Antibody Fv mutants against a halobacterial output domain

The starting design was an antibody Fv modelled against a halobacterial output domain-containing protein from Halobacteria, possibly just one domain of it. Every structure and binding outcome here was computed, and none was measured. Residues are numbered sequentially along each chain, without an antibody numbering scheme.

Target sequence: MTTPSTRVVEAVAEFRDVDPAELPPLYDVVDPDALDALFDSTGTSSSRREGTVEFVYAGIFVRVDASGGVELTSAADPE

Starting design: VH: QVQLQQSGPELVKPGASVKISCKASGYTFTTRSISWVKQRPGEGPEWIGRIQPLEGKTSSTGKFKDKATLTADKSSNTAYIHLSSLTSEDSAVYFCARKQFSFSPDYWGQGTTLTVSS VL: DIQMTQSPASLSASVGEAVTITCRLSENANNYVAWYQQKQGKSPQLLVYRADDLEEGVPSRFSGSGSGTQFSLKINSLQPEDFGTYYCQHSSVRLSTFGGGTKLEIK

Computed backbone of the complex, before any changes:
């Protein structure tokens, strides 16, 4: 099962065109264990009403929704 | 739902060029790279390259660097592959595919058949 | 560049059997290995990504495993819809490579 924190790092690595190991640590901007704990073992937050987590990571605006979906936009080039 | 709609089949003569389009919908186009894949009849898929639409960054295998040029138009949510100096070896189905987590394609276009015939 | 050797090239099996397809990389790599099923005339369909993560909607009879240089796709209790061609793929942010394929046929 892919955790939300792993999905974020991989998505941002693709967006920034760098290997994941070259990114700054995710914990610099969000607690990865806390982010992952928003979802049960099935990778969804089915017992919660709604909610999103939003932050800027490596210059990218990141949104993680209650289903564990990851959405990115460039903070420098918002479309 | 994510959808990648490719342009229709092409029949061209050797030496010509062709441009195949891949229109994306159902997600924010600039957030994921688009890969291009070639598949000749009876053969497995062959990865050509990818484009990151936000900044237009590309990468491709050496085999295709002088054959294929990848571009994207953010205003129309469309990726393109331009194939030049066509020969019969270029006859194939060409797919576009959206890259997802783990850098693997998750959604594929329907394919565009290119036939290069004299 | 990473070379991928997929085996076997073809495989015959009966409905209800289990099969294993392997993919070997020319060098130790991260776990960004995916598996696809392709029906004749159709686009490839993602089954497994990151070596052992099952894509949403894929039946649990499919499983992936492996690390380093060897990766496997296992199909338990084959169904009629599972016959087709299977491909492994290794991907990095910038480059990707497919294996040569395994044609899975009804016995």
């Amino acid at each position: 099962m892919t955790t939300p924190s792993t999905r974020v790092v991989e998505a941002v690595a693709e967006f920034r065109d760098v290997d994941p190991a070259e990114l700054p640590p995710l914990y610099d901007v969000v607690d990865p264990d806390a982010l992952d704990a928003l979802f049960d073992s099935t990778g969804t937050s089915s017992s919660r009403r709604e909610g999103t987590v939003e932050f800027v990571y490596a210059g990218i605006f990141v949104r993680v929704d209650a289903s564990g979906g990851v959405e990115l936009t460039s903070a420098a080039d918002p479309e | 739902q994510v959808q990648l709609q490719q342009s229709g089949p092409e029949l061209v003569k050797p030496g010509a060029s062709v441009k195949i389009s891949c229109k994306a919908s159902g997600y924010t186009f600039t957030t994921r790279s688009i890969s291009w894949v070639k598949q000749r009849p009876g053969e497995g898929p062959e990865w050509i390259g990818r484009i990151q639409p936000l900044e237009g960054k590309t990468s491709s295998t050496g085999k295709f660097k002088d054959k294929a040029t990848l571009t994207a138009d953010k205003s129309s949510n469309t990726a393109y592959i331009h194939l030049s100096s066509l020969t019969s070896e270029d006859s194939a189905v060409y797919f576009c595919a959206r890259k997802q987590f783990s850098f693997s394609p998750d959604y594929w276009g329907q394919g565009t058949t290119l036939t290069v015939s004299s | 560049d990473i070379q991928m050797t997929q085996s076997p090239a073809s495989l015959s099996a009966s409905v209800g059997e289990a099969v294993t397809i392997t993919c070997r990389l020319s060098e130790n790599a991260n776990n960004y290995v995916a598996w696809y099923q392709q029906k004749q005339g159709k686009s490839p369909q993602l089954l497994v990504y990151r070596a052992d993560d099952l894509e949403e909607g894929v039946p649990s009879r499919f499983s992936g495993s492996g690390s380093g240089t060897q990766f496997s796709l296992k199909i338990n209790s084959l169904q009629p819809e599972d016959f087709g061609t299977y491909y492994c793929q290794h991907s990095s942010v910038r480059l990707s490579t497919f294996g040569g394929g395994t044609k899975l046929e009804i016995k």

The Fv sat across an acidic stretch of the target, made up of the helical Glu10 and Glu14 and the loop residue Asp17. Salt bridges joined VL Arg50 to Glu10, VH Lys99 to Glu14, and both VH Arg50 and VL Arg94 to Asp17. From CDR-H3, VH Phe101 lay against target Arg7 and Ala11, and VH Phe103 against Glu10, Glu14 and Pro20. This design was the initial reference, meaning the best so far, on which each mutant was built and against which it was judged.

Mutant 1 carried VH R32Y in CDR-H1 and VH L54Y in CDR-H2. Arg32 had only grazed target Val70, while Leu54 rested on target Phe15 and Ser74. Predicted binding was improved, and this became the reference. Tyr32 hydrogen-bonded to the Val70 backbone, and Tyr54 kept the leucine's packing partners. Nearby, VH Thr31 gained a hydrogen bond to the target Leu72 backbone, and VH Gln52 met Phe15. Tyrosine, with both a ring and a hydroxyl, may suit this mix of nonpolar surface and exposed backbone, though neither mutation was tested alone.

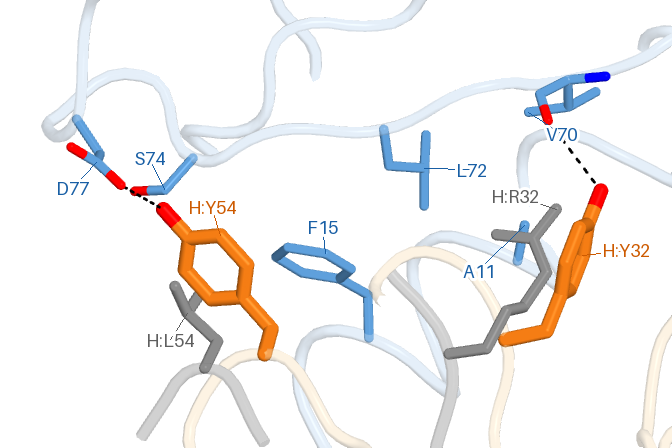
VH L54Y and R32Y near target Phe15, Val70 and Ser74, with old side chains gray, new ones orange and target residues blue. Only one of the repeated predictions is pictured each time, with dashes for its possible hydrogen bonds; some don't hold up in repeat predictions, and the text doesn't count them.

Mutant 2 combined VH S33E and R50A with VL R50K and R94S. Ser33 had hydrogen-bonded to target Glu14, VL Arg50 had paired with Glu10, and the other two arginines with Asp17. Computed binding went down sharply, and the reference stood. No reliable pose emerged. Removing positive charges while adding a carboxylate beside Glu14 probably made a poor match for this acidic surface.

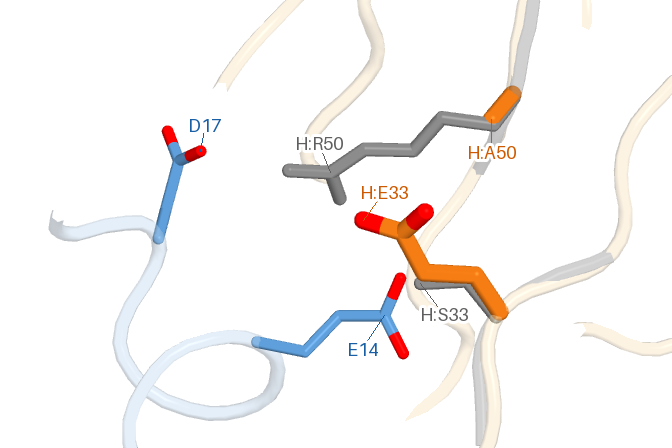
VH S33E and R50A with target Glu14 and Asp17.

Mutant 3 made VH T31S in CDR-H1 and VL S92T in CDR-L3. Thr31 had touched target Glu71 and Leu72 and bonded to the Leu72 backbone, whereas Ser92 had no lasting contact. The pair was predicted to be helpful and was carried forward. Ser31 kept the backbone bond without the packing, and Thr92 stayed off the target. VL Arg50 gained a hydrogen bond and packing with target Thr2, while VL Asp53 lost its bond to the Met1 backbone. These shifts did not clearly explain the gain.

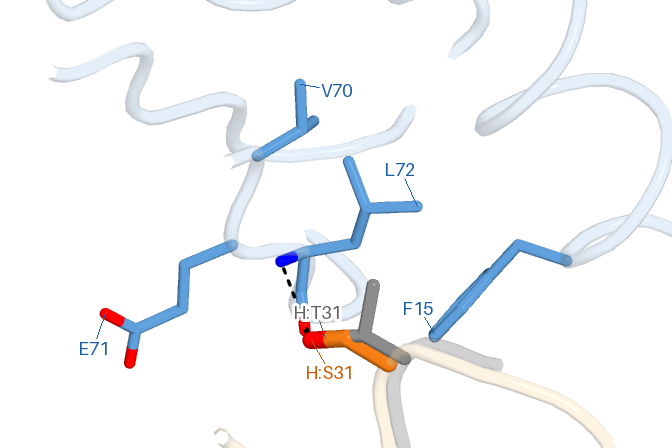
VH T31S beside target Val70, Glu71 and Leu72.

Mutant 4 introduced VH R50I in CDR-H2 and VH S102D in CDR-H3. In the reference, that arginine bridged target Glu14 and Asp17, and the Ser102 backbone bonded to Glu10. The mutant was expected to be a much weaker binder and was dropped. Its placement on the target was uncertain. Loss of the bridging charge and repulsion between the new aspartate and Glu10 were both plausible causes.

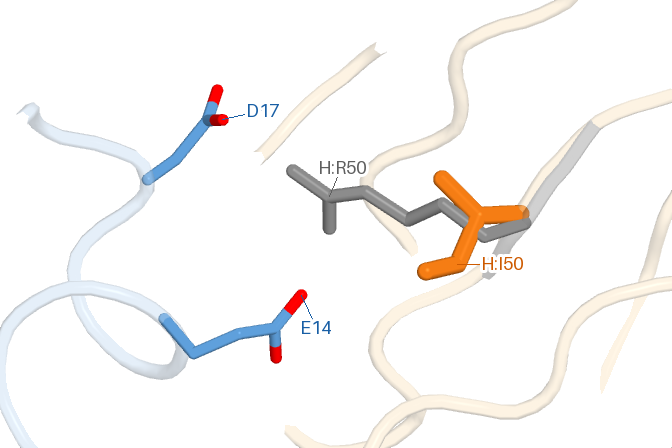
VH R50I with target Glu14 and Asp17.

Mutant 5 changed CDR-H1 with VH S31V, Y32R and S33H, and CDR-L2 with VL D53S. The VH residues had bonded to the target's Leu72 backbone, Val70 backbone and Glu14, respectively, while Asp53 only brushed Met1 and Thr2. Predicted binding was reduced, so none was kept. Val31 packed against target Phe15, Ile60 and Leu72, Arg32 kept the Val70 bond and paired with Glu14, and His33 also engaged Glu14. Ser53 remained peripheral. However, the Leu72 backbone bond and the VH Arg50 bridge to Glu14 disappeared, suggesting that new contacts had displaced more useful ones.

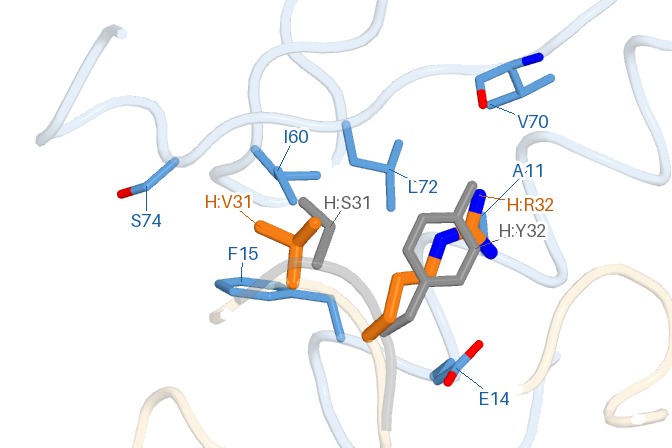
VH S31V and Y32R among target Glu14, Phe15, Ile60, Val70 and Leu72.

Mutant 6 contained VH Y32V and F103K with VL Y32N and R94N. VH Tyr32 had bonded to the target Val70 backbone, and Phe103 had covered Glu10, Glu14 and Pro20. VL Tyr32 had bonded to Glu10, and Arg94 had held Asp17. The set was predicted to be very harmful and was discarded. No dependable pose was found. Losing the aromatic rings and the arginine likely cost more than a new lysine near the acids could repay.

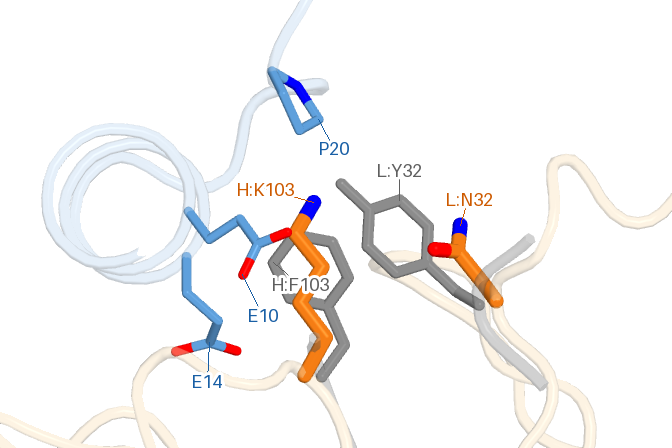
VH F103K and VL Y32N with target Glu10, Glu14 and Pro20.

Mutant 7 paired the framework mutation VL Y49L with VL D52S in CDR-L2. Tyr49 had hydrogen-bonded to the backbone and side chain of target Thr2, and Asp52 had no regular partner. Predicted binding was essentially unchanged, and the reference stayed. Leu49 scarcely reached Thr2 and Ser52 made no stable contact, so the tyrosine's bonds to this terminal loop seemed dispensable.

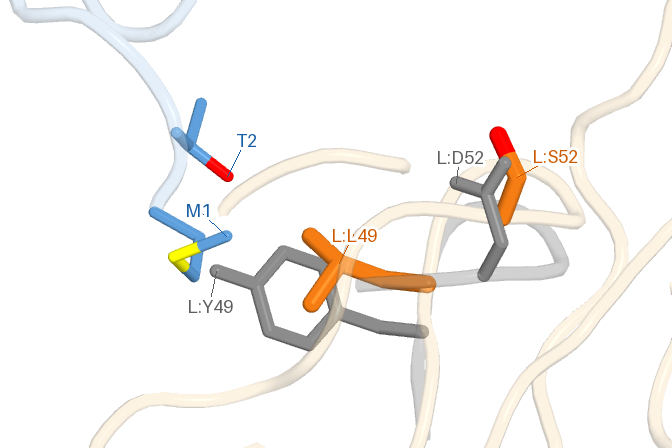
VL Y49L and D52S with target Met1 and Thr2.

Mutant 8 brought together VH S31T, K99R and Q100T and VL R94H. Ser31 had bonded to the target Leu72 backbone, Lys99 and Arg94 had paired with Glu14 and Asp17, and Gln100 had no persistent contact. Computed binding went far down, and the mutant was set aside. Thr31 kept the backbone bond, Arg99 kept the bridge, and Thr100 stayed clear, while His94 held Asp17 by a hydrogen bond and packing but no salt bridge. VH Tyr32 lost its bond to Val70. A bulkier residue at VH 99 or weaker charge pairing might have contributed, but the contacts did not account for so large a drop.

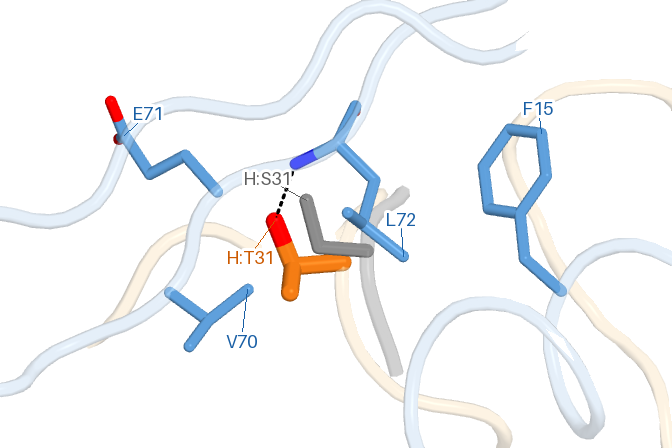
VH S31T beside target Val70, Glu71 and Leu72.

Mutant 9 had VL Y49L with VL L95S in CDR-L3. Tyr49 had bonded to target Thr2, while Leu95 made no steady contact. The pair was predicted to be harmless, but it was not adopted. Leu49 only skimmed Thr2, and Ser95 found no partner. VL Asp53 picked up bonds to the backbones of target Met1 and Thr2, perhaps standing in for the tyrosine.

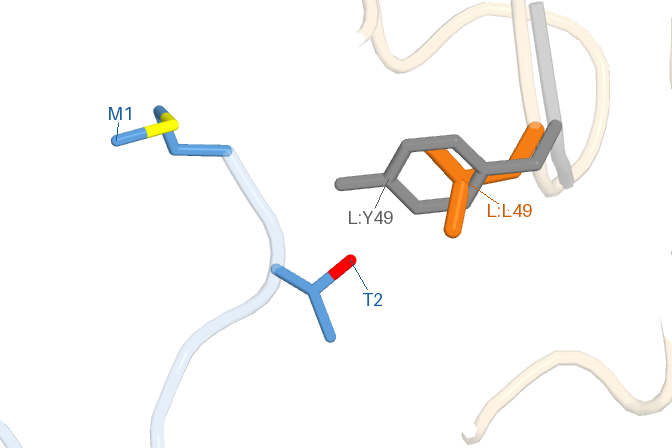
VL Y49L near target Met1 and Thr2.

Mutant 10 joined VH Q100G in CDR-H3 to VL Y49L. Of the old residues, only Tyr49 had engaged the target, at Thr2. Computed binding stayed about level, leaving the reference in place. Gly100 came just within reach of target Arg7, and Leu49 had no lasting contact. VL Tyr32 let go of Glu10 and VH Arg50 lost its Glu14 bridge, so not every lost contact signalled a predicted penalty.

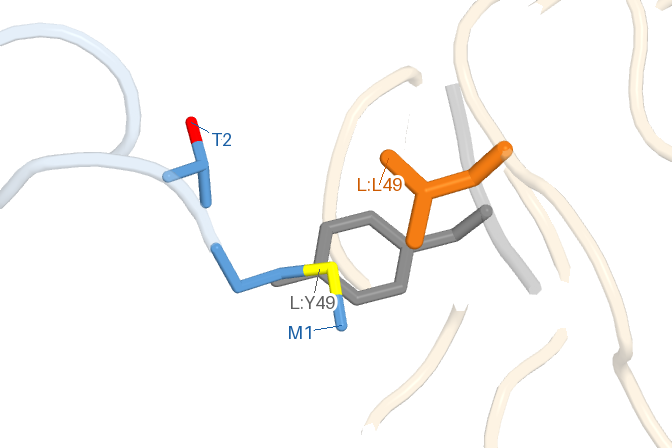
VL Y49L alongside target Met1 and Thr2.

Mutant 11 carried VH T28S and Q52L with VL R50Y and V93Y. Thr28 had rested on target Glu71, Gln52 on Phe15, and Val93 on Ala13, Glu14 and Asp17. VL Arg50 had held Thr2 and Glu10. Predicted binding was greatly reduced, and the mutations were not kept. Ser28 and Leu52 retained their partners, but Tyr50 made no stable contact, and Tyr93 lay against target Asp17, Val18 and Asp19. VH Phe101 also came away from Ala11 and Val70. The missing Glu10 salt bridge was a likely factor, though the larger ring at VL 93 could have contributed.

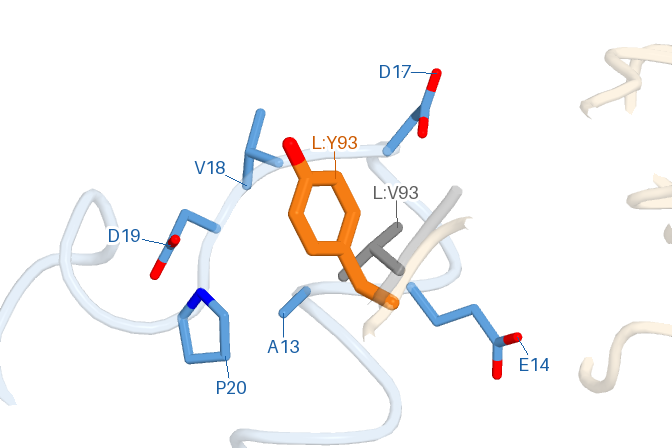
VL V93Y with target Ala13, Glu14, Asp17, Val18 and Asp19.

Mutant 12 combined VH T28S, which sat against target Glu71, with VL R50M, where the arginine had engaged Thr2 and Glu10. It was expected to be a far weaker binder, and the reference held. Ser28 still touched Glu71, but Met50 hardly reached Glu10, and VH Arg50 lost its bridge to Glu14. Methionine offers length without charge, so the lost pairing with Glu10 was the likelier cause, although T28S was never tested separately.

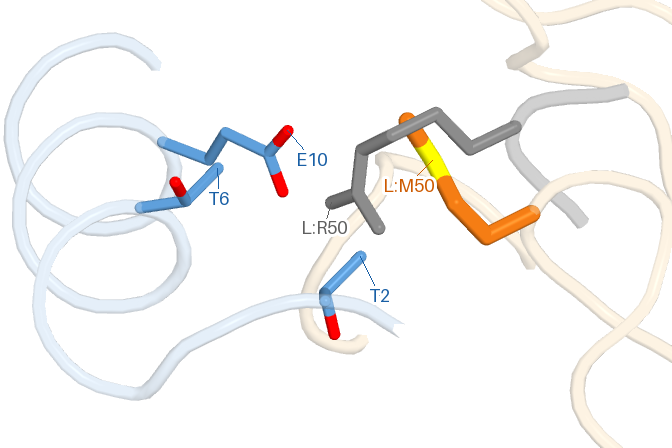
VL R50M near target Thr2, Thr6 and Glu10.

Mutant 13 made VH Q52L, Y54E and S102N and VL R94V. Gln52 had touched target Phe15, while Tyr54 lay on Phe15, Thr73 and Ser74 and bonded to the Ser74 backbone and Asp77. The Ser102 backbone had bonded to Glu10, and Arg94 had paired with Asp17. Computed binding went down steeply, and the mutant was rejected. It could not be placed with confidence. Trading a packing ring for a carboxylate near Asp77, while removing a partner of Asp17, probably hurt both shape and charge matching.

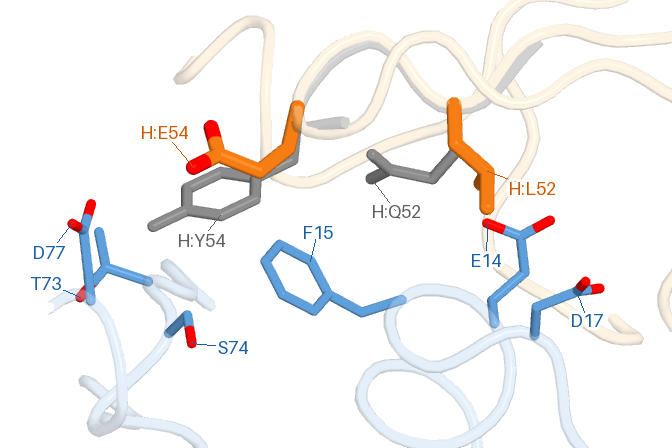
VH Y54E and Q52L with target Phe15, Thr73, Ser74 and Asp77.

Mutant 14 introduced VH K57R in CDR-H2 and VL R94H. Lys57 had lightly touched target Arg16 and Asp17, and Arg94 had formed a salt bridge with Asp17. Predicted binding was about the same, so the reference was retained. Arg57 bonded to the target Phe15 backbone and leaned on Asp17, while His94 hydrogen-bonded to Asp17 and packed against it. Either histidine was adequate here or the new arginine offset its cost.

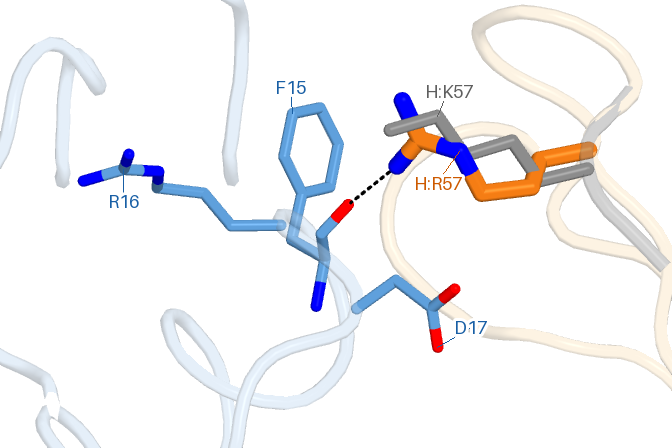
VH K57R beside target Phe15, Arg16 and Asp17.

Mutant 15 contained VL Y32L in CDR-L1 and VL R50Y. Both old residues had held target Glu10, the tyrosine by a hydrogen bond and packing, and the arginine by a salt bridge. The pair was predicted to be strongly harmful and went no further. Leu32 lost contact, Tyr50 merely grazed Glu10, and VH Phe101 slipped off Ala11 and Val70. Leaving Glu10 without its VL partners may have loosened the neighboring packing too.

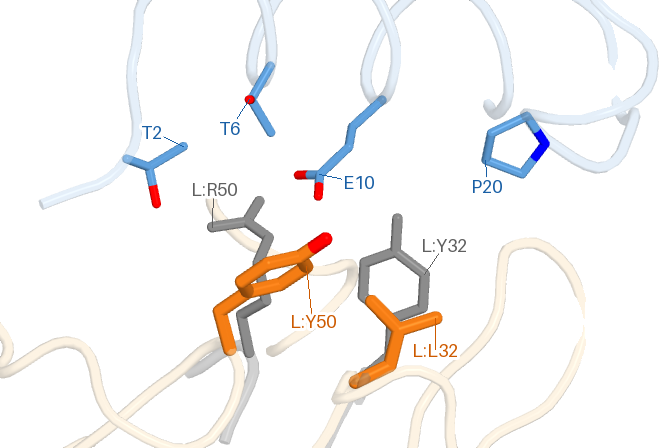
VL R50Y and Y32L with target Thr2, Glu10 and Pro20.

Mutant 16 combined VH Q100G and F101W with VL Y49L and L95S. Phe101 had lain against target Arg7, Ala11 and Val70, Tyr49 had bonded to Thr2, and the other two had no regular contacts. It was expected to be a stronger binder and became the reference. Trp101 packed against Arg7 and Val70, while the other new residues stayed off the target. VH Ser33 and Lys99 gained packing on Glu14, and VH Ser102 gained a hydrogen bond to Glu10, though VL Arg50 lost its bond to Thr2. The other three mutations had been neutral in pairs in mutants 9 and 10, which hinted that the broader indole ring seated CDR-H3 better. F101W was not isolated, however, so a joint effect remained possible.

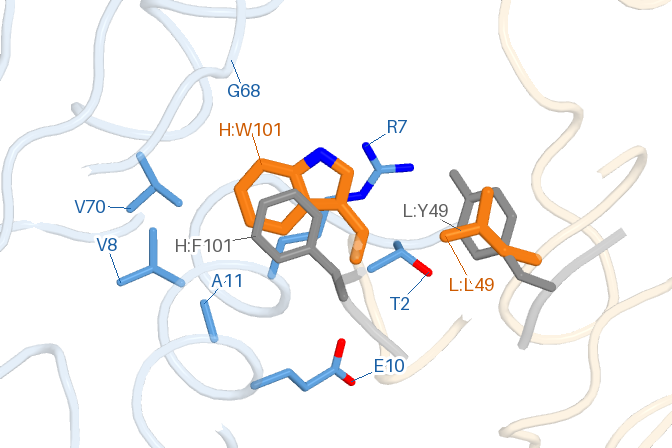
VH F101W and VL Y49L among target Thr2, Arg7, Ala11 and Val70.

Mutant 17 carried VH S33K and Y54L with VL Y32H and R94H. Ser33 had bonded to target Glu14, Tyr54 had covered Phe15, Thr73 and Ser74, VL Tyr32 had held Glu10, and Arg94 had paired with Asp17. Predicted binding was much reduced, and the reference stood. The pose shifted. Lys33 bridged Glu14 and Asp17 and His32 still bonded to Glu10, but Leu54 and His94 nearly lost contact, and VH Arg50 gave up Glu14. The lysine may have competed for acids that already had partners, while the smaller side chains elsewhere gave less support.

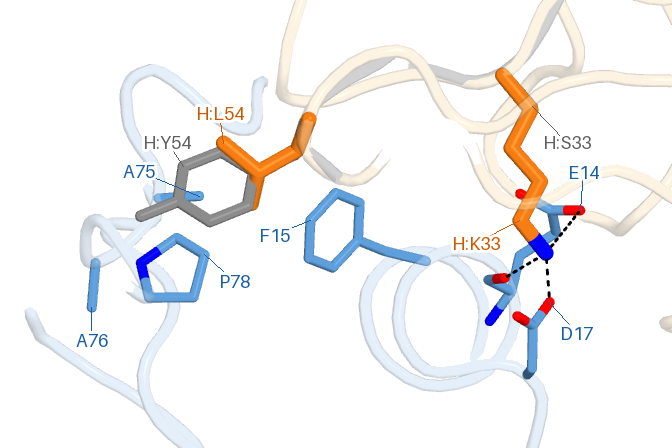
VH Y54L and S33K with target Glu14, Phe15 and Asp17.

The best design overall was mutant 16, which carried VH T31S, R32Y, L54Y, Q100G and F101W and VL Y49L, S92T and L95S. Its predicted binding was far better than that of the starting design, and its interface was modelled with moderate confidence.

Final design: VH: QVQLQQSGPELVKPGASVKISCKASGYTFTSYSISWVKQRPGEGPEWIGRIQPYEGKTSSTGKFKDKATLTADKSSNTAYIHLSSLTSEDSAVYFCARKGWSFSPDYWGQGTTLTVSS VL: DIQMTQSPASLSASVGEAVTITCRLSENANNYVAWYQQKQGKSPQLLVLRADDLEEGVPSRFSGSGSGTQFSLKINSLQPEDFGTYYCQHSTVRSSTFGGGTKLEIK

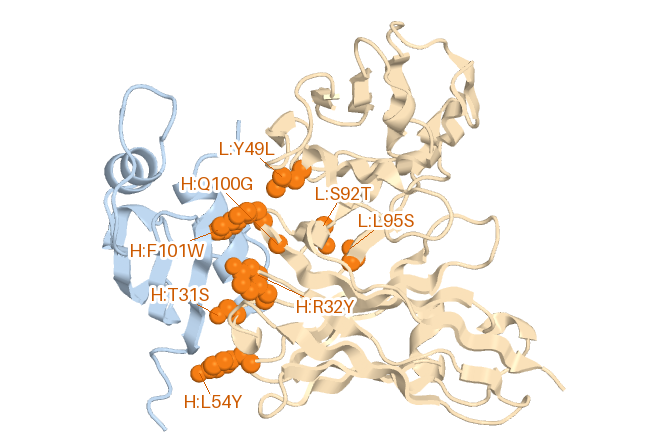
The whole final complex, with the target pale blue, the binder pale orange and side chains that differ from the start as orange spheres.

The predictions favored a binder that met the target's acids with well-placed positive charges: VL Arg50 for Glu10, VH Lys99 and VH Arg50 for Glu14, and VH Arg50 and VL Arg94 for Asp17. Hydroxyl groups supported these pairs, with VL Tyr32 and VH Ser102 at Glu10 and the small VH Ser33 at Glu14. Aromatic rings supplied much of the packing, with VH Trp101 on Arg7 and Val70, VH Phe103 across Glu10, Glu14 and Pro20, and VH Tyr54 on Phe15 and the neighboring strand. Small polar residues at VH 28 and 31 held that strand at Glu71 and Leu72, while VL 49, 52 and 95 tolerated the substitutions tried.

The predictions disfavored every mutant that replaced Arg50 in either chain, added an acidic side chain at the interface, or put a larger residue at VH 33. Replacing VL Arg94 was tolerated only as histidine alongside VH K57R. Because all mutations came in groups, these preferences were inferences, but they pointed toward keeping the existing charge pairs intact and building aromatic packing around them.